# A Minibinder Against a Cyanobacterial Fasciclin Domain

A lone tyrosine, offering both an aromatic ring and a hydroxyl, marked the binding site on this fasciclin domain-containing protein from Leptolyngbya. Around it lay a glycine-rich loop, a short helix and several leucines. All structures and changes in binding described here were computed, not measured.

Target sequence: MQTRPGTGTTRPGAGTQPGTGTQPGTGTTQPTTPQATNDQTLTQLLLQASSTGSFRTLARIVQEAGLANALQSRGGSYTIFAPTDAAFAALPQGTLERLLQPRNRPLLLRILAYHVVPGQVTSSELRTGAVTSLAGGLAVRVTPQRVLINDGSVVQPDIQASNGVIHAVSRVLIPADIRSRLASLR

Starting binder, 69 residues: MIVERINKNVIVEYIDGIPIGMAFVGKNGEPSLSFEPFLDAFFKNKKDKKKAIKEFLKKAKKLNKKYYQ

Here is the predicted structure of the unmutated complex.
Amino acid sequence: MQTRPGTGTTRPGAGTQPGTGTQPGTGTTQPTTPQATNDQTLTQLLLQASSTGSFRTLARIVQEAGLANALQSRGGSYTIFAPTDAAFAALPQGTLERLLQPRNRPLLLRILAYHVVPGQVTSSELRTGAVTSLAGGLAVRVTPQRVLINDGSVVQPDIQASNGVIHAVSRVLIPADIRSRLASLR
Amino acid sequence: MIVERINKNVIVEYIDGIPIGMAFVGKNGEPSLSFEPFLDAFFKNKKDKKKAIKEFLKKAKKLNKKYYQ
Repeated sequence: MQTRPGTGTTRPGAGTQPGTGTQPGTGTTQPTTPQATNDQTLTQLLLQASSTGSFRTLARIVQEAGLANALQSRGGSYTIFAPTDAAFAALPQGTLERLLQPRNRPLLLRILAYHVVPGQVTSSELRTGAVTSLAGGLAVRVTPQRVLINDGSVVQPDIQASNGVIHAVSRVLIPADIRSRLASLR
Repeated sequence: MIVERINKNVIVEYIDGIPIGMAFVGKNGEPSLSFEPFLDAFFKNKKDKKKAIKEFLKKAKKLNKKYYQ
């Protein structure tokens, strides 16, 4: 009747680690970080990931804005707060379609740049306070349960690319100084 | 066009608030171009883009040199 656990001695020698000794010591290269998963840049990864679900809207926007080759430069890293398809769906009706009109392209570019932070900042490195994006400050708040960016939250952190990291966010991030212009888009 | 330092290690060039170039900078003075995603939105051919990058890096070097004086 007594099931598993509870037999007095817990894991018998099984407590030893498997793979004893034959291998790798320390010291020579066994990279233990399986998280580095591909050689694609942030932009390539966003565009590729759109076929698997979460960023189809963002990928379309990046392509229509002519930014498919963005962030290709060597020598630096970036953090992108990437809105999910649900985040775009939460915009007021018609807002995205108007932003995509050619006359609104400068505003679209400012909004997209607002989601890009120079430097690679993993979710564990984010701290409560202001973070400077390419187009203005983001308000970060870290609690034990979540990371908030402005009025949204990080819903999937630490998507690794060759030149940085992506954090999926629940809201499209809008600079405060252009929020009223968004409401009046034609 | 405005060239600004946005933090200790980063200088950015803007057209109308749109970042068109970014350089990582350090105490040694030579900027490293690392971000040019919006250049294609503003410059149609490779010669004009190269010239714009060269001018940006020249401005970034000057600005960074003043910062470390």

In the starting model, binder Ser34 and Phe35 met that tyrosine, target Tyr78, while binder Tyr14 hydrogen-bonded to the backbone of target Leu134. Each variant was made from the best design so far, called the working design, and compared with it.

## Serine 34 to proline, alanine 41 to methionine

If tested, this variant would be expected to trail the working design. It could not be placed reliably on the target. Binder Ser34, on the fourth strand, had hydrogen-bonded to target Tyr78, and proline has neither a hydroxyl nor a backbone NH. That may explain the loss, although loop position 41 also changed.

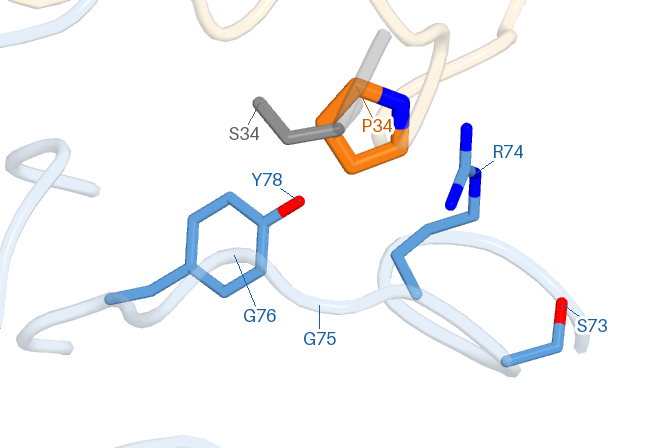
Serine 34 to proline beside target Arg74, Gly75 and Tyr78, with the old side chain gray, the new one orange and target residues blue. Here and below, any dashes link polar atoms that lie close in one sampled model; some don't hold up in repeat predictions, and the text doesn't count them.

## Serine 34 to tryptophan, glutamate 36 to histidine

The variant was predicted to engage the target far less strongly, again without a dependable pose. Binder Glu36 had only grazed target Ser73, so suspicion fell on the bulky indole that replaced the small hydrogen-bonding serine.

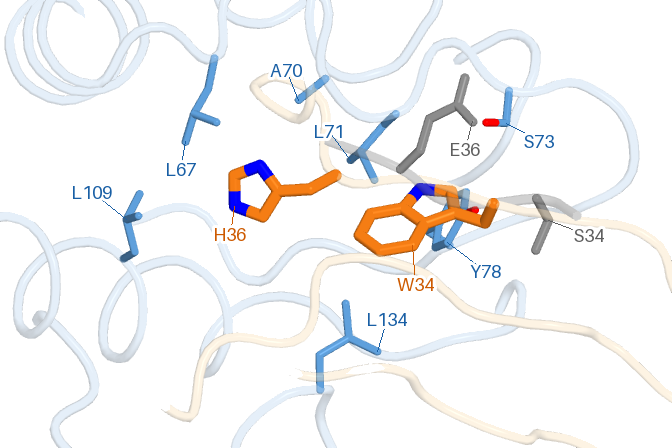
Serine 34 to tryptophan and glutamate 36 to histidine, laid onto the earlier pose near target Ser73 and Tyr78.

## Asparagine 7 to leucine

This substitution likely favored complex formation, and by a wide margin. Binder Asn7, on the first strand, had made no lasting contact, whereas leucine packed against target Pro118 and Thr132. Burying nonpolar surface against the proline ring and the threonine methyl probably supplied the gain. The variant became the working design.

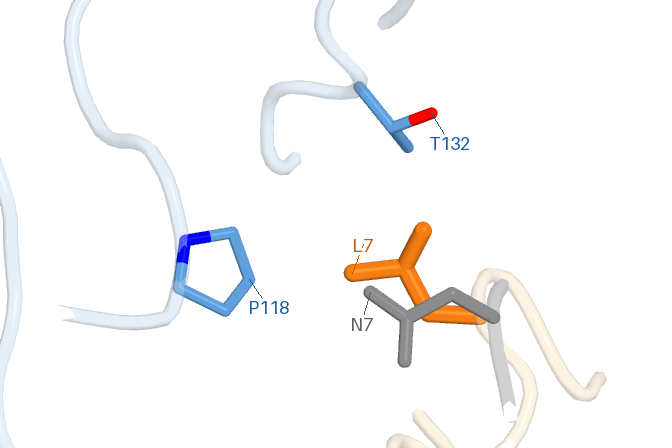
Asparagine 7 to leucine with target Pro118 and Thr132.

## Proline 19 to tyrosine, alanine 41 to asparagine

In a test, this pair should fall far behind the working design. No convincing complex emerged. Binder Pro19, on the third strand, had nestled against target Ala113 and Leu134, where a tyrosine may have been too large. The asparagine's share was unresolved.

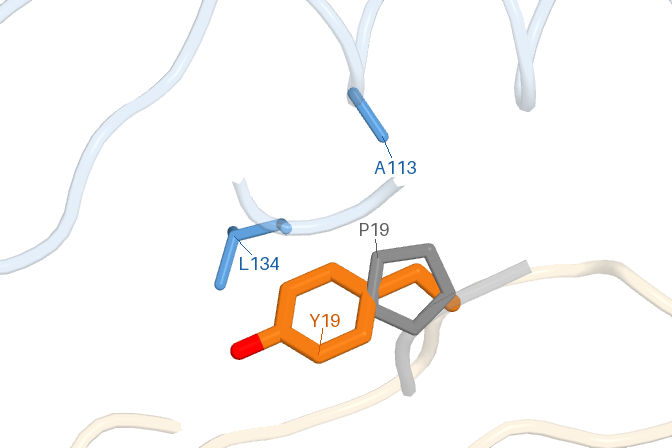
Proline 19 to tyrosine, laid onto the earlier pose beside target Ala113 and Leu134.

## Methionine 22 to phenylalanine, alanine 41 to threonine

Modelled binding was much weaker. Binder Phe22, on the third strand, kept methionine's partners, target Tyr78, Pro118 and Leu134, and Thr41 reached target Leu109. However, binder Tyr14 lost both its hydrogen bond and its packing with target Leu134. The rigid ring may have displaced it, though neither substitution was tried alone.

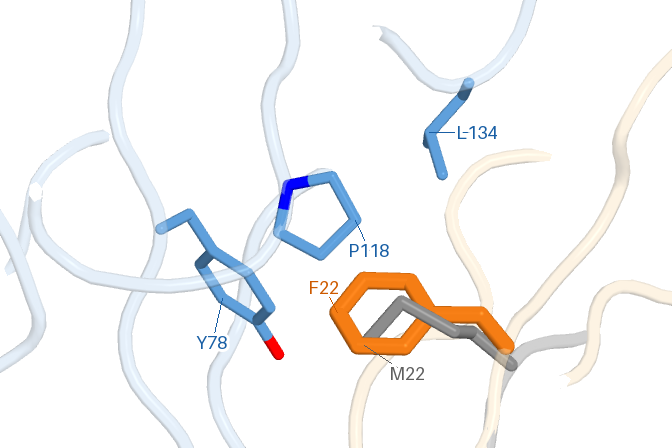
Methionine 22 to phenylalanine among target Tyr78, Pro118 and Leu134.

## Proline 37 to leucine, alanine 41 to tyrosine

Together these likely favored complex formation. In the binder's loop, Leu37 traded proline's contact with target Ala70 for one with Leu67. Binder Tyr41 lay across target Arg105, Pro106 and Leu109, a helical surface that alanine had scarcely reached. Either larger side chain could have helped by covering nonpolar surface, and both were carried forward.

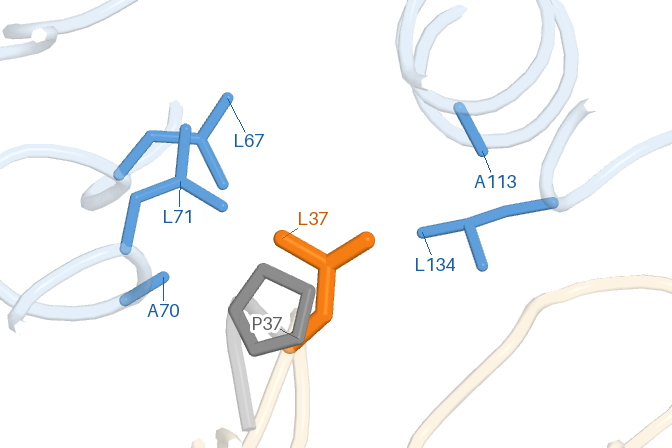
Proline 37 to leucine near target Leu67, Ala70 and Leu134.

## Valine 10 to methionine, tyrosine 14 to methionine

If made, this variant should rank well below the working design. On the binder's second strand, Met10 still touched target Pro118, but Met14 only brushed target Leu134 and had no hydroxyl for its backbone. Binder Leu7 also left target Thr132. The missing tyrosine was the likelier cause.

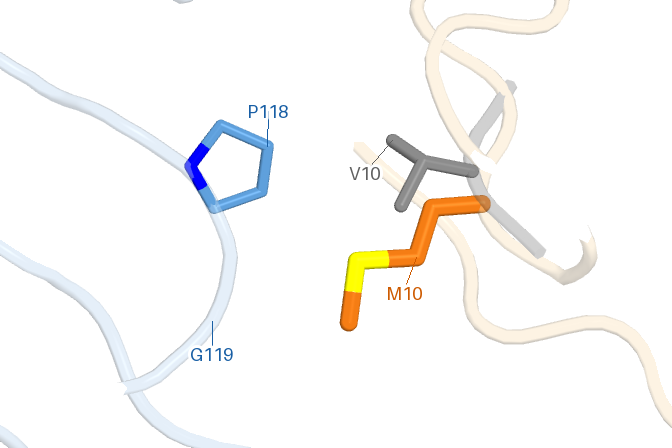
Valine 10 to methionine beside target Pro118 and Gly119.

## Proline 19 to leucine

The leucine variant engaged the target far less strongly in the model. It kept target Leu134 but lost Ala113, and neighboring binder Ile18 came away from target Arg110. As with the earlier tyrosine, the result suggested that this position needed proline's compact shape or its constraint on the backbone.

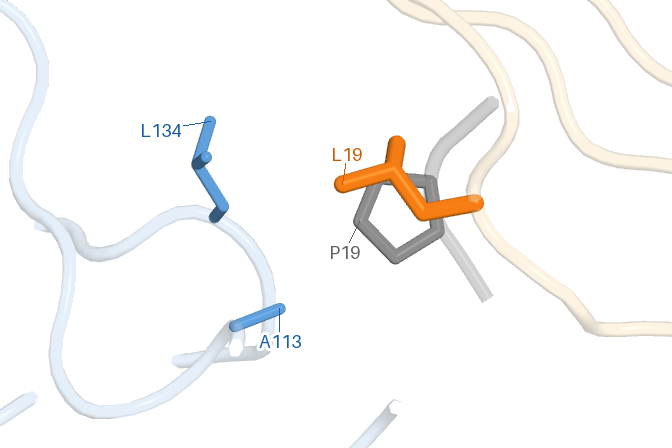
Proline 19 to leucine with target Ala113 and Leu134.

## Phenylalanine 38 to methionine

This substitution likely disfavored complex formation. Phe38, in the binder's loop, had bridged target Leu67 and Leu109, whereas methionine reached only Leu109. Binder Ile18 and Tyr41 both lost that same leucine, suggesting that the broad ring had organized the packing around it.

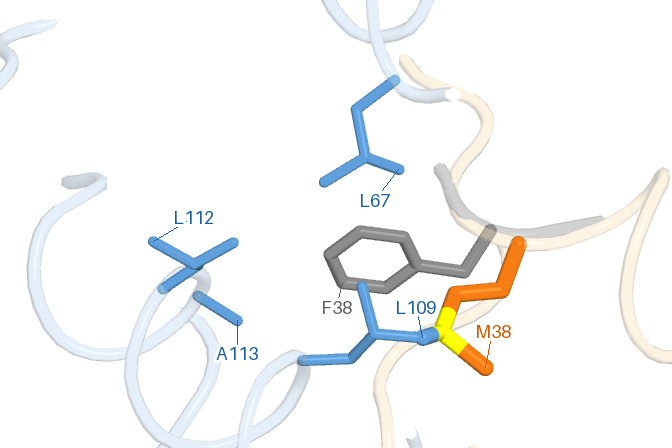
Phenylalanine 38 to methionine among target Leu67, Leu109 and Ala113.

## Isoleucine 6 to glutamate

Put to the test, this variant would be expected to lag far behind. Binder Ile6, on the first strand, had rested on target Thr132 and Leu134. Glutamate held no contact, and binder Leu7 and Pro19 each lost a partner. A carboxylate is costly to remove from water and probably could not settle on this largely nonpolar patch.

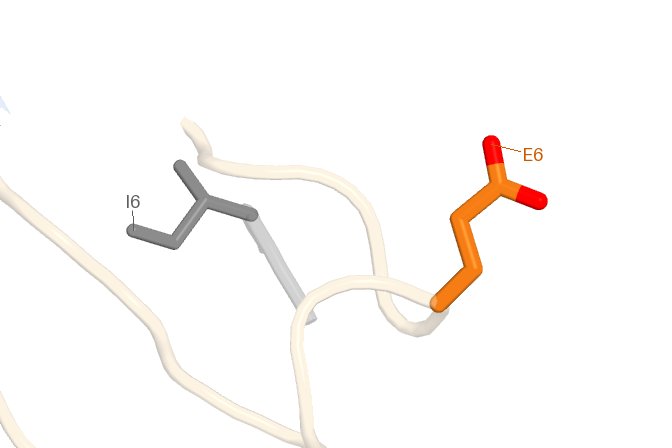
Isoleucine 6 to glutamate, with the old binder laid onto the new pose and no target residue near enough to draw.

## Phenylalanine 35 to tyrosine, phenylalanine 38 to isoleucine

The variant was computed to bind less strongly than the working design. Binder Tyr35 kept target Leu134 but exchanged Tyr78 for Leu71. Binder Ile38, like methionine before it, held target Leu109 and missed Leu67, which may have been enough to account for the decline.

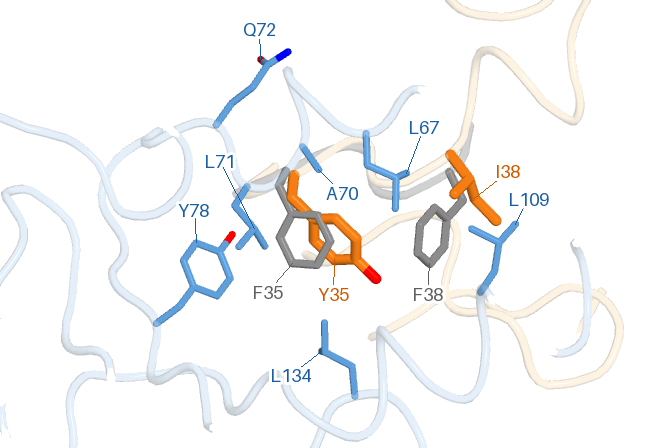
Phenylalanine 35 to tyrosine and phenylalanine 38 to isoleucine near target Leu67, Leu71, Tyr78, Leu109 and Leu134.

## Phenylalanine 35 to threonine, phenylalanine 38 to histidine

These substitutions likely disfavored complex formation severely. The binding mode became uncertain. Two rings that had covered target Tyr78, Leu134, Leu67 and Leu109 gave way to smaller, more polar groups, and their separate effects could not be distinguished.

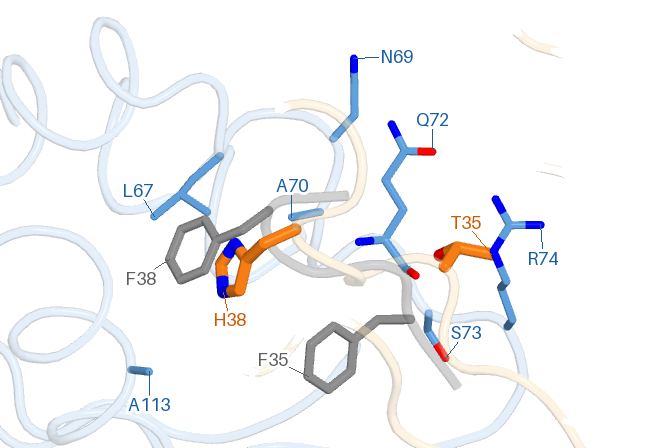
Phenylalanine 35 to threonine and phenylalanine 38 to histidine, laid onto the earlier pose near target Leu67, Ala70 and Gln72.

## Tyrosine 41 to arginine

If tested, the arginine variant should come out far behind. Of tyrosine's three target partners it retained only Pro106, and binder Ser34 lost its backbone hydrogen bond to target Tyr78. A flexible cation was probably a poor replacement for a flat ring, particularly beside the positive charge of target Arg105.

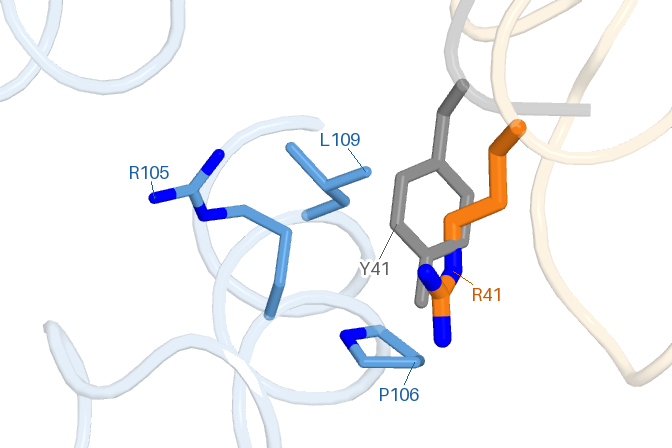
Tyrosine 41 to arginine against target Arg105, Pro106 and Leu109.

## Phenylalanine 35 to asparagine, glutamate 36 to arginine

This variant was predicted to engage the target more strongly. Where phenylalanine had simply packed, binder Asn35 hydrogen-bonded to target Tyr78 and to the backbone of Leu71 and Gln72. Binder Arg36 made no stable contact, forfeiting glutamate's salt bridge to target Arg74.

Nearby, binder Ser34 exchanged its backbone bond to target Tyr78 for one with the Arg74 backbone, and binder Leu37 reached target Leu134, which Phe35 had covered. The amide, able both to donate and to accept hydrogen bonds, plausibly suited the target loop, but its effect was not isolated. Both substitutions entered the working design.

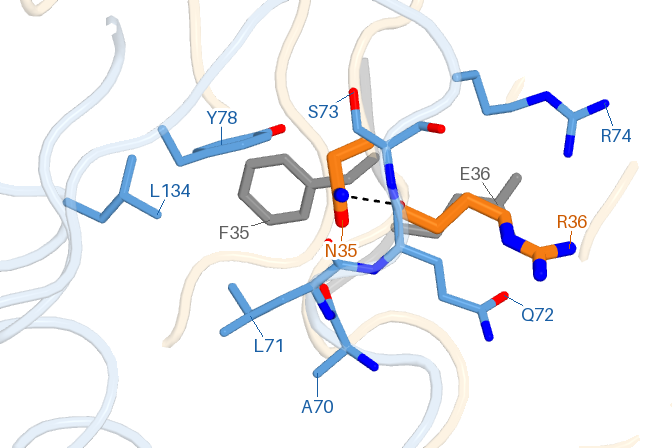
Phenylalanine 35 to asparagine and glutamate 36 to arginine with target Leu71, Gln72, Arg74 and Tyr78.

## Methionine 22 to asparagine, leucine 63 to isoleucine

The pair likely disfavored complex formation. Binder Asn22 gained a hydrogen bond to target Tyr78 and touched Leu134, but both it and binder Leu7 lost target Pro118. The new bond may not have repaid that nonpolar packing. Position 63, in the binder's helix, stayed clear of the target, though an indirect effect remained possible.

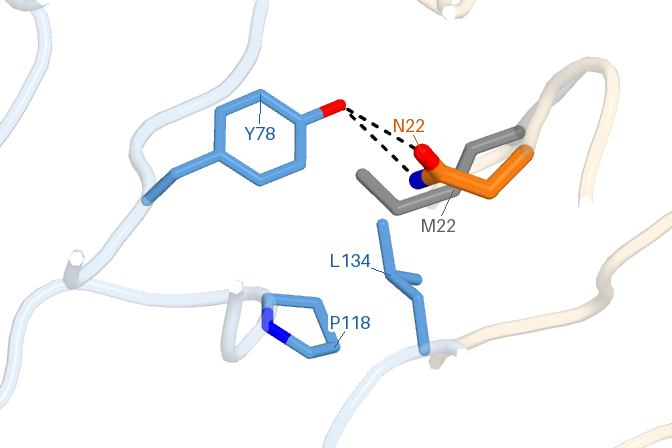
Methionine 22 to asparagine with target Tyr78, Pro118 and Leu134.

## Tyrosine 14 to lysine, tyrosine 41 to alanine

In an experiment, this variant would be expected to fall well short of the working design. Binder Lys14 lost the hydrogen bond to target Leu134 and hardly touched it, while binder Ala41 left target Arg105 and only skimmed Leu109. Both losses probably mattered, and new packing elsewhere did not compensate.

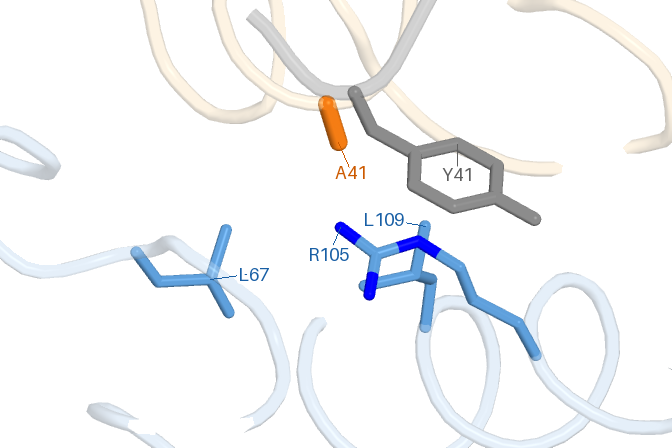
Tyrosine 41 to alanine near target Leu67, Arg105 and Leu109, with the old binder laid onto the new pose.

## What the target favored

The best design carried five substitutions: asparagine 7 to leucine, phenylalanine 35 to asparagine, glutamate 36 to arginine, proline 37 to leucine and alanine 41 to tyrosine. It was predicted to bind far better than the starting binder, with a confidently modelled interface.

Final sequence: MIVERILKNVIVEYIDGIPIGMAFVGKNGEPSLSNRLFLDYFFKNKKDKKKAIKEFLKKAKKLNKKYYQ

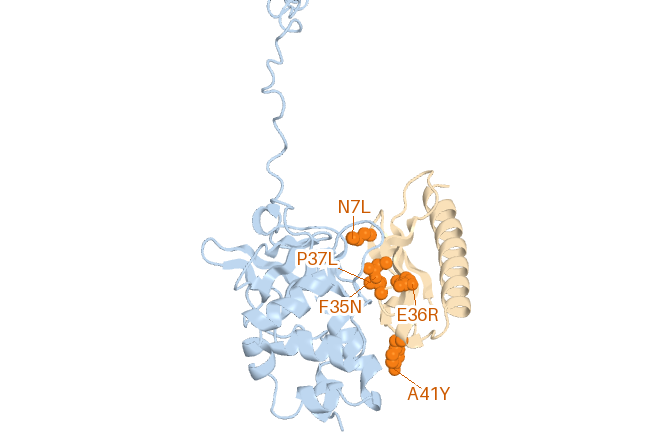
The whole final complex, with the target pale blue, the binder pale orange and side chains that differ from the start as orange spheres.

The predictions favored aliphatic side chains over target Pro118 and Thr132, supplied by binder Ile6, Leu7, Val10 and Met22. Along the target helix they favored a compact proline at binder position 19 and aromatic rings at 38 and 41. Target Leu134 was served by binder Leu37 and by Tyr14, which combined packing with a backbone hydrogen bond. Target Tyr78 and the adjoining loop suited small hydrogen-bonding residues, binder Ser34 and Asn35.

The clearest changes to avoid, each predicted to weaken binding on its own, were glutamate at binder position 6, leucine at 19, methionine at 38 and arginine at 41. Replacing binder Ser34, Tyr14 or Met22 also fared poorly, though always alongside another substitution. Overall, the models favored close nonpolar packing across most of the site, with polar groups where the target's backbone or tyrosine hydroxyl offered them a partner.